# Fitting a minibinder to a DUF2147 protein

A phenylalanine sits just past the turn between two strands of our target, and the starting binder gathers its hydrophobic side chains around that ring. The target is a DUF2147 domain-containing protein from Aurantimonadaceae, and its partner is a 93-residue minibinder. Every structure and change in binding here comes from computation, not experiment.

Here is the target, possibly one domain of the full protein: MALCLASAGGGALAAEPIVGNWKTENGTTVAFQDCGGAFCARIQTGEFKGREIGRMSGKGNAYTGTVTDPRSNKTYEGSATIAGNALELKGCVAKVFCRSQHWTR

Here is the starting binder: NNSPIVVDRGAFQKLLREMRKAVPEDVVQKFERIMGDPNSPKFPAEAKALAKDLKRKAAAAGGPERAMLERLTSITESVISLAFAPDDLGGNQ

That phenylalanine is the target's F97. The binder's N-terminal segment runs alongside it, hydrogen-bonding to the backbone of target V96 and C98. The binder's fourth helix lies against target V93 and F97, and its C-terminal tail reaches toward target D69, R71 and N26. We build each design on the running best, initially the starting binder.

## The fourth helix

We begin with L82E. The leucine rests against target Y76, C98 and R99, and its backbone hydrogen-bonds to Y76 and R99. This design is predicted to bind more weakly, so we keep the starting binder. The glutamate only grazes R99, and the binder shifts position. A charged group probably suits this largely nonpolar spot poorly.

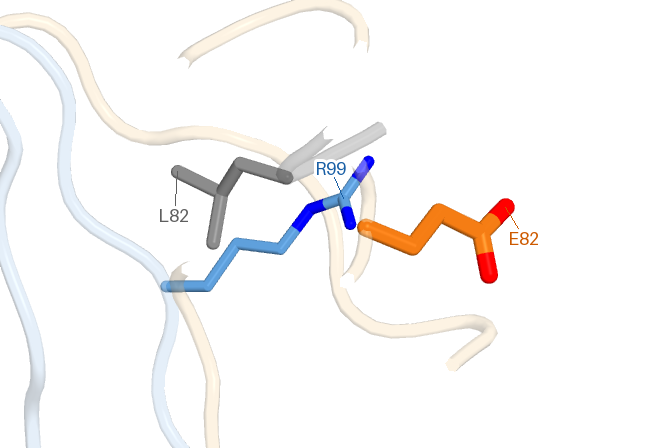
L82E beside target R99, with the old side chain in gray, the new one in orange and the target in blue. Each close-up shows one of several predicted models, with close polar atoms joined by dashes; the text counts only contacts that most of the models share.

Next comes D8N+L82M, replacing the same leucine along with an aspartate whose backbone pairs with target V96. The prediction is tighter binding, and both substitutions enter the running best. N8 keeps the backbone bond and now also leans on V96. M82 retains the leucine's contacts and adds target C92 and F97. A flexible nonpolar chain may fill this space better, though we cannot divide the credit between the substitutions.

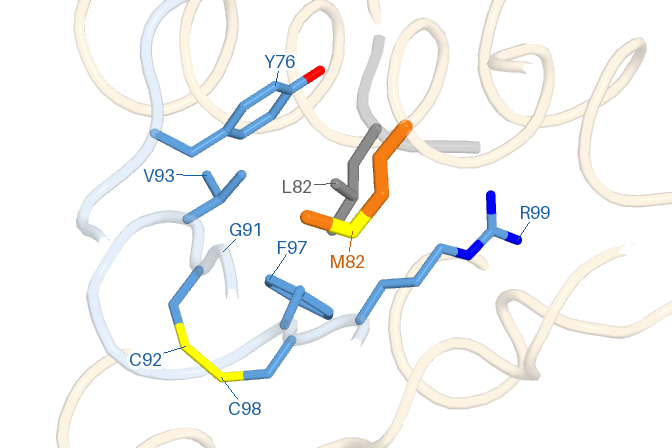
L82M among target Y76, C92, F97, C98 and R99.

In the running best, binder S78 touches target V93. With S78N, predicted binding is about the same, and the serine stays. The asparagine adds hydrogen bonds to target K74 and, through its backbone, Y76. Such bonds may do little more than replace bonds to water.

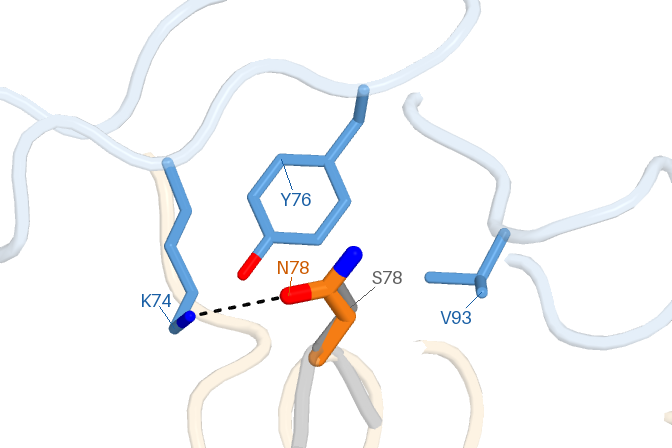
S78N with target K74, Y76 and V93.

## The tail and the helix before it

G90Y puts a large ring where the binder's glycine only brushes target T28, I43 and F48. The design is predicted to bind about as tightly, and we leave it behind. The tyrosine settles against target V67, L89, Q101 and W103, while binder D87 loses its backbone bond to Q101. The tail seems to trade one hold for another.

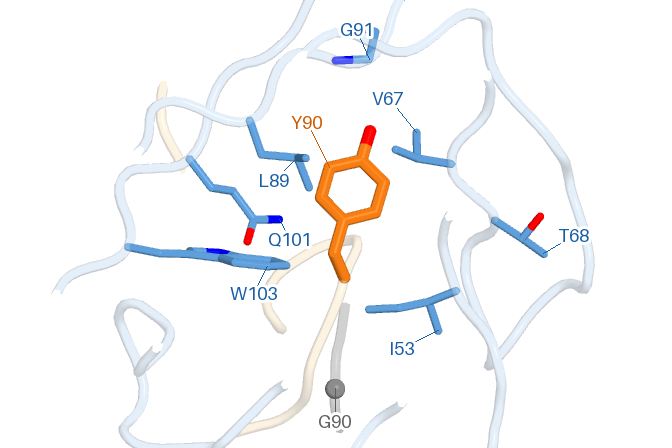
G90Y with target V67, L89, Q101 and W103.

Now take V79L+Q93L. The valine contacts target V93 and F97, while the glutamine scarcely reaches target N26. Predicted binding hardly moves, so the running best stands. L79 keeps F97 but loses V93, and binder M82 comes away from target F97 and C98. Binder L93 remains loosely engaged. The contacts do not explain why these losses cost so little.

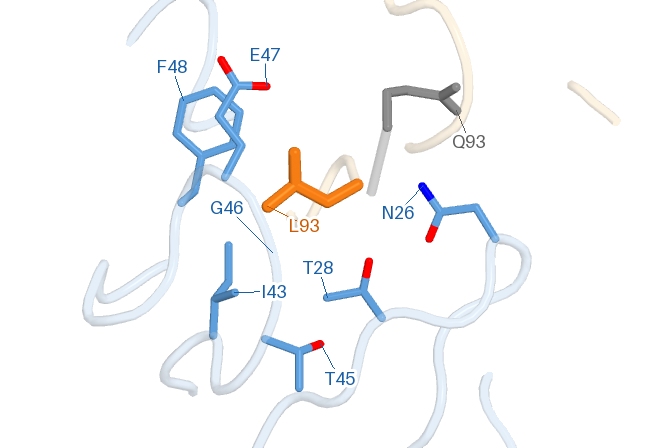
Q93L near target N26, T28, E47 and F48.

## The N-terminal segment

N2Q+P4F changes an asparagine that skims target R99 and a proline that skims target C98 and R99. The pair leaves predicted binding essentially unchanged and is not kept. Q2 makes only glancing contact with target S100, and F4 engages no more than the proline does. These positions appear peripheral.

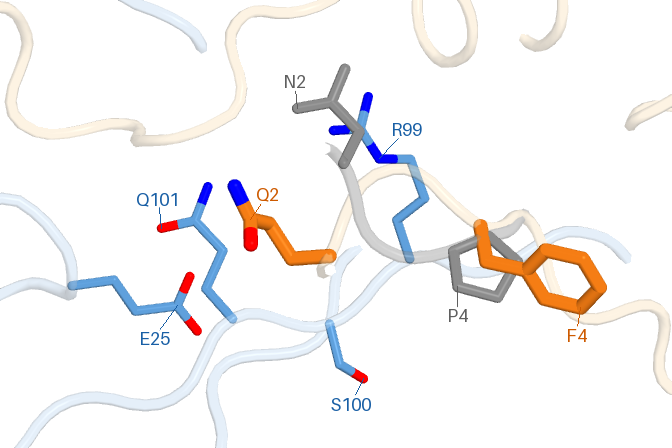
N2Q+P4F near target R99, S100 and Q101.

One position along, I5F replaces an isoleucine lying against target F97. This design is predicted to bind more weakly, and I5 stays. The new ring touches target F97 and R99, while binder M82 loses target F97 and C98. The ring may crowd the cluster, but V79L+Q93L loses those same methionine contacts without a penalty, so they cannot be the whole explanation.

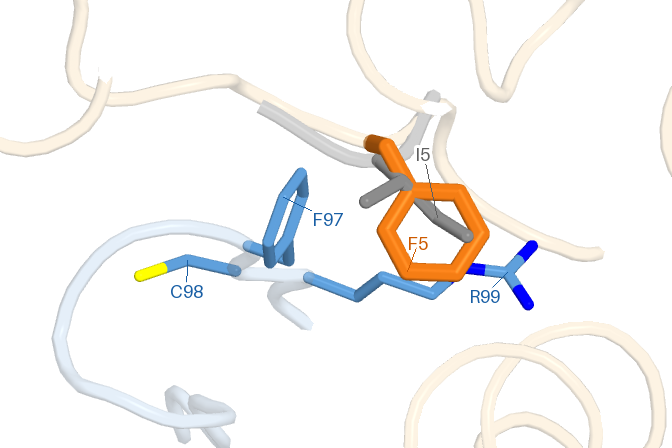
I5F with target F97, C98 and R99.

## Where the helix meets the tail

Consider P86F+G91K. The proline rests on target R71, and the glycine makes faint contact with target T28, E47, F48 and R71. We see no appreciable change in predicted binding and carry neither forward. F86 lies against target V67, R99 and Q101, with backbone bonds to D69 and Q101, while K91 hardly engages. Binder D87 gains a salt bridge to target R99 but loses its bond to Q101, and binder D88 lets go of target T24. Gains and losses may cancel.

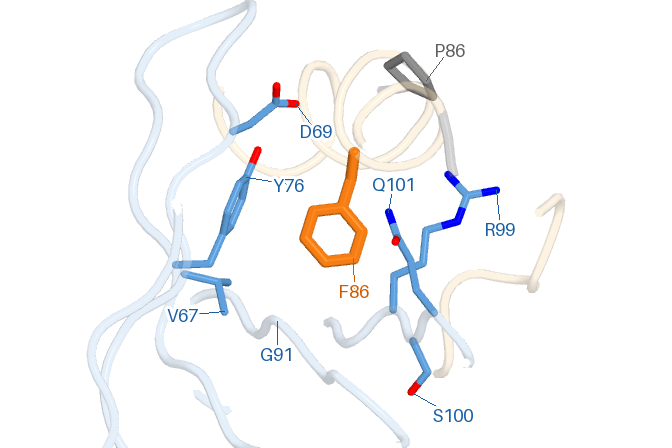
P86F with target V67, D69, R99 and Q101.

S78R+D88A replaces the serine on target V93 and an aspartate that hydrogen-bonds to target T24 and N26. Weaker binding is predicted, so the running best holds. R78 keeps V93 and bonds to the backbone of target T75. A88 moves to target D69 and R71, and neighboring tail residues lose contacts. Either the bulky, charged arginine or the rearranged tail could be responsible.

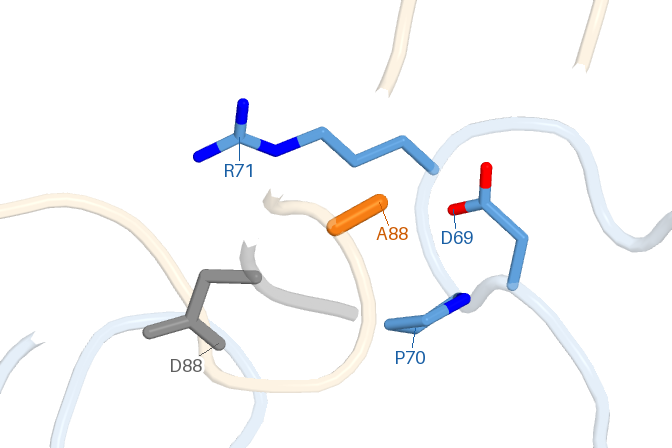
D88A with target D69, P70 and R71.

E77A+D88L removes that same hydrogen-bonding aspartate, together with a glutamate that has no lasting target contact. This design is predicted to bind about as well as the running best and is set aside. A77 stays out of the interface, and L88 exchanges the polar bonds for contact with the target's L89. So the aspartate looks dispensable, at least when nonpolar packing can compensate.

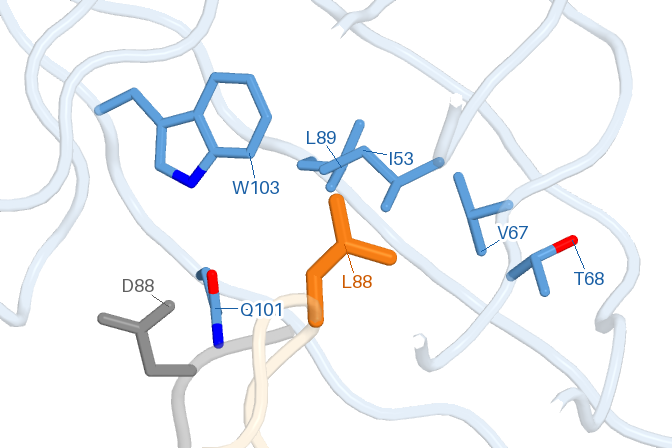
D88L near target V67, L89, Q101 and W103.

In M35I+G90F, we change a second-helix methionine touching target F97 and the tail glycine near target T28, I43 and F48. Predicted binding stays level, and neither substitution is retained. I35 still reaches F97. F90 finds target V67 and Y76, but binder D87 and D88 give up some contacts. As with tyrosine here, the ring seems to gain its place at its neighbors' expense.

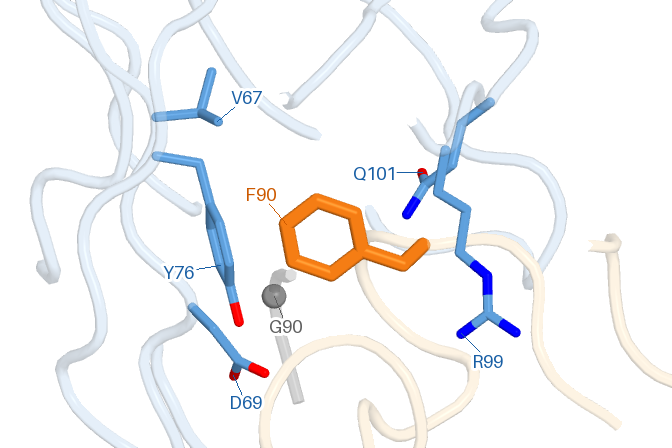
G90F with target V67, Y76 and Q101.

S81A+P86F pairs a helix serine, in light contact with target K74 and Y76, with the proline on target R71. The design is predicted to bind more tightly and becomes the running best. A81 remains at the margin. F86 nestles among target V67, Y76, G91, R99 and S100, with backbone bonds to D69 and Q101, and the backbone of binder A83 gains a bond to R99. The ring plausibly supplies packing while alanine steadies the helix. But P86F brings no predicted gain alongside G91K, so we credit the pair.

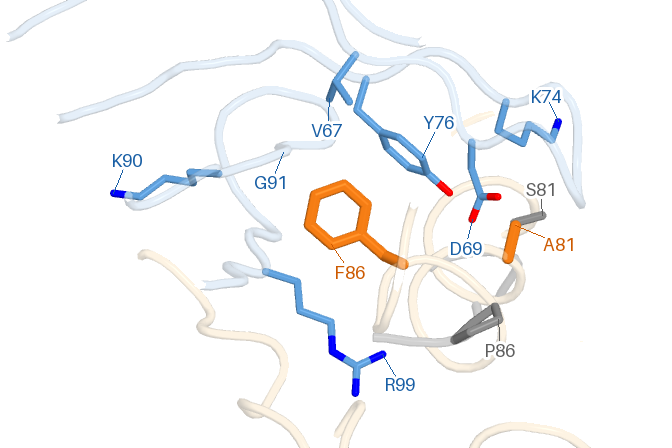
S81A+P86F with target V67, K74, Y76, G91 and R99.

From there we try A85K+D88T. The alanine grazes target D69, R71 and S72, and the aspartate bonds to target T24, N26 and, by its backbone, R71. Binding is predicted to be much the same, and we keep neither. K85 lies against R71, bringing positive charges together, while T88 touches N26 without the hydrogen bonds. Binder D87 regains its backbone bond to target Q101, perhaps offsetting those costs.

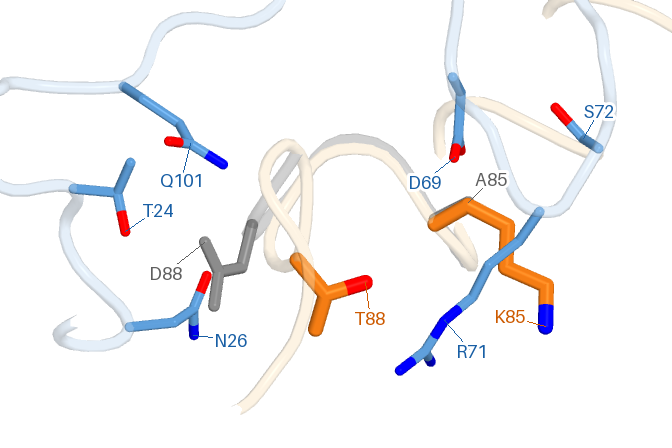
A85K+D88T with target T24, N26 and R71.

F84I+N92A changes a phenylalanine with no persistent target contact and an asparagine whose backbone bonds to target E47. The predicted result is a tie, leaving the running best in place. I84 also stays clear of the target, and A92 loses the bond and merely brushes target N26. Neither position seems to contribute much.

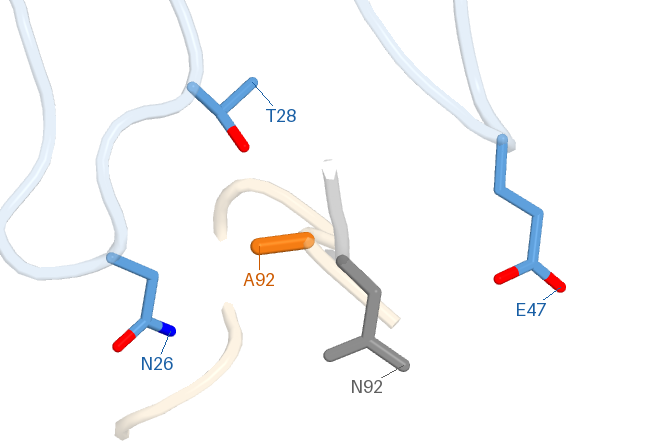
N92A near target N26, T28 and E47.

## The helix face against target V93 and F97

With V79F, we return to the binder valine that touches both target V93 and F97. This design is predicted to bind far more weakly, and the valine stays. F79 keeps F97 but loses V93, binder M82 shifts from F97 toward V93, and binder F86 loses its backbone bond to target D69. Leucine here also loses V93 yet is tolerated, so the likelier problem is fitting a large, rigid ring into tight space.

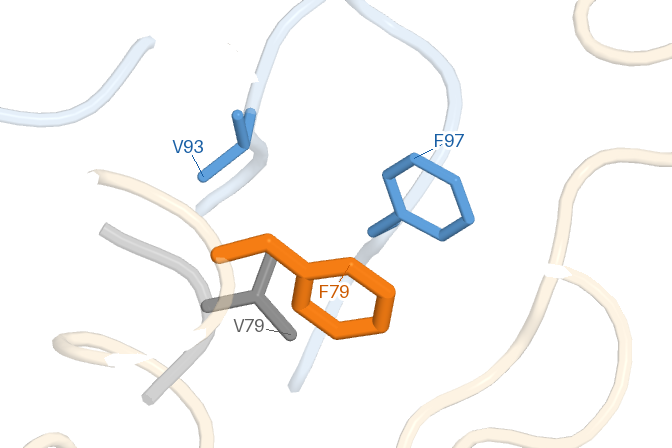
V79F with target V93 and F97.

## The tail across the target's strands

D87L replaces an aspartate that now forms a salt bridge with target R71. The design is predicted to bind more tightly, and the leucine joins the running best. It sits against target V67, D69 and L89, with backbone bonds to D69 and Q101. The binder's own L89 leaves target V67 and gains a backbone bond to target T28. Covering nonpolar surface is probably worth more here than a salt bridge competing with water.

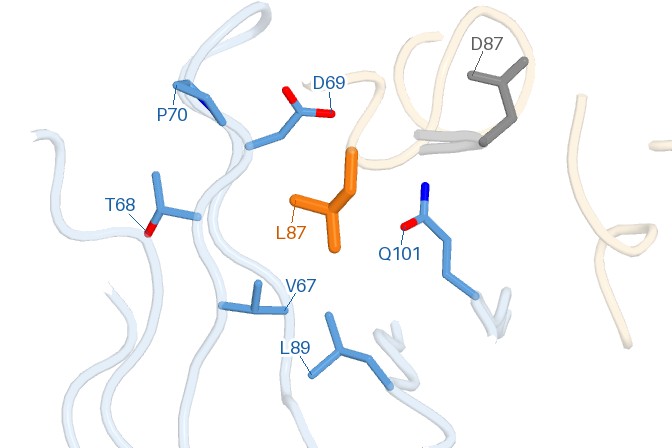
D87L with target V67, D69, L89 and Q101.

G91P stiffens the tail at a glycine that only just reaches target E47 and R71. Predicted binding is effectively unchanged, so we keep the glycine. The proline makes no lasting contact, suggesting that little depends on this position.

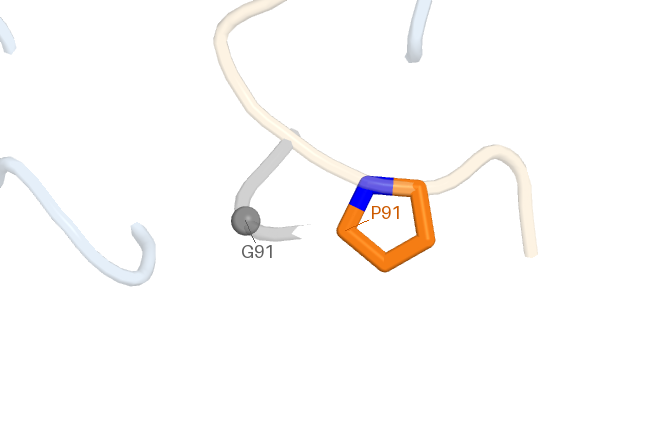
G91P, with no target residue close enough to be drawn.

## What this target wants from a binder

The best design overall carries D8N+S81A+L82M+P86F+D87L. It is predicted to bind far more tightly than the starting binder, and its interface is modelled with confidence.

Its sequence is: NNSPIVVNRGAFQKLLREMRKAVPEDVVQKFERIMGDPNSPKFPAEAKALAKDLKRKAAAAGGPERAMLERLTSITESVIAMAFAFLDLGGNQ

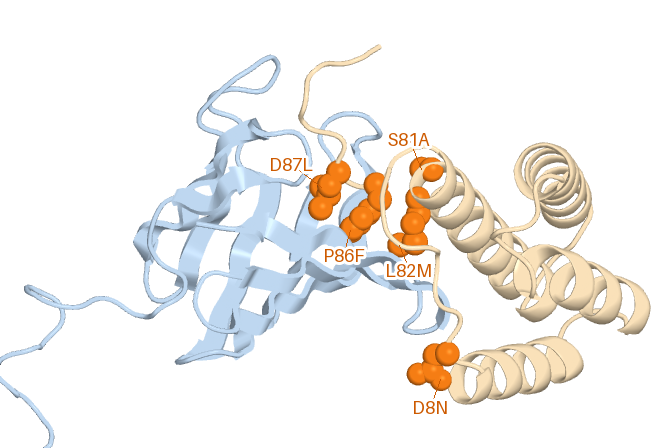
The final complex, with the target in pale blue, the binder in pale orange and the substituted side chains as orange spheres.

The predictions favor a close-fitting hydrophobic cluster around target F97, built from binder I5, V7, F12, M35, I75, V79 and M82. Beside it, binder V6 and N8 pair with the target's backbone. Position 82 suits a flexible nonpolar chain, with methionine favored in company with N8. Positions 5 and 79 suit branched aliphatic side chains.

They also favor a second hydrophobic hold early in the tail. Phenylalanine at 86, paired with alanine at 81, reaches target Y76 and R99, and leucine at 87 covers target V67 and L89. Backbone hydrogen bonds accompany both. Farther out, at binder positions 90 to 93, added bulk brings no predicted benefit.

What they disfavor is glutamate at 82, the S78R+D88A combination, and an aromatic ring at 5 or especially 79, where the space around the target's phenylalanine already appears well filled.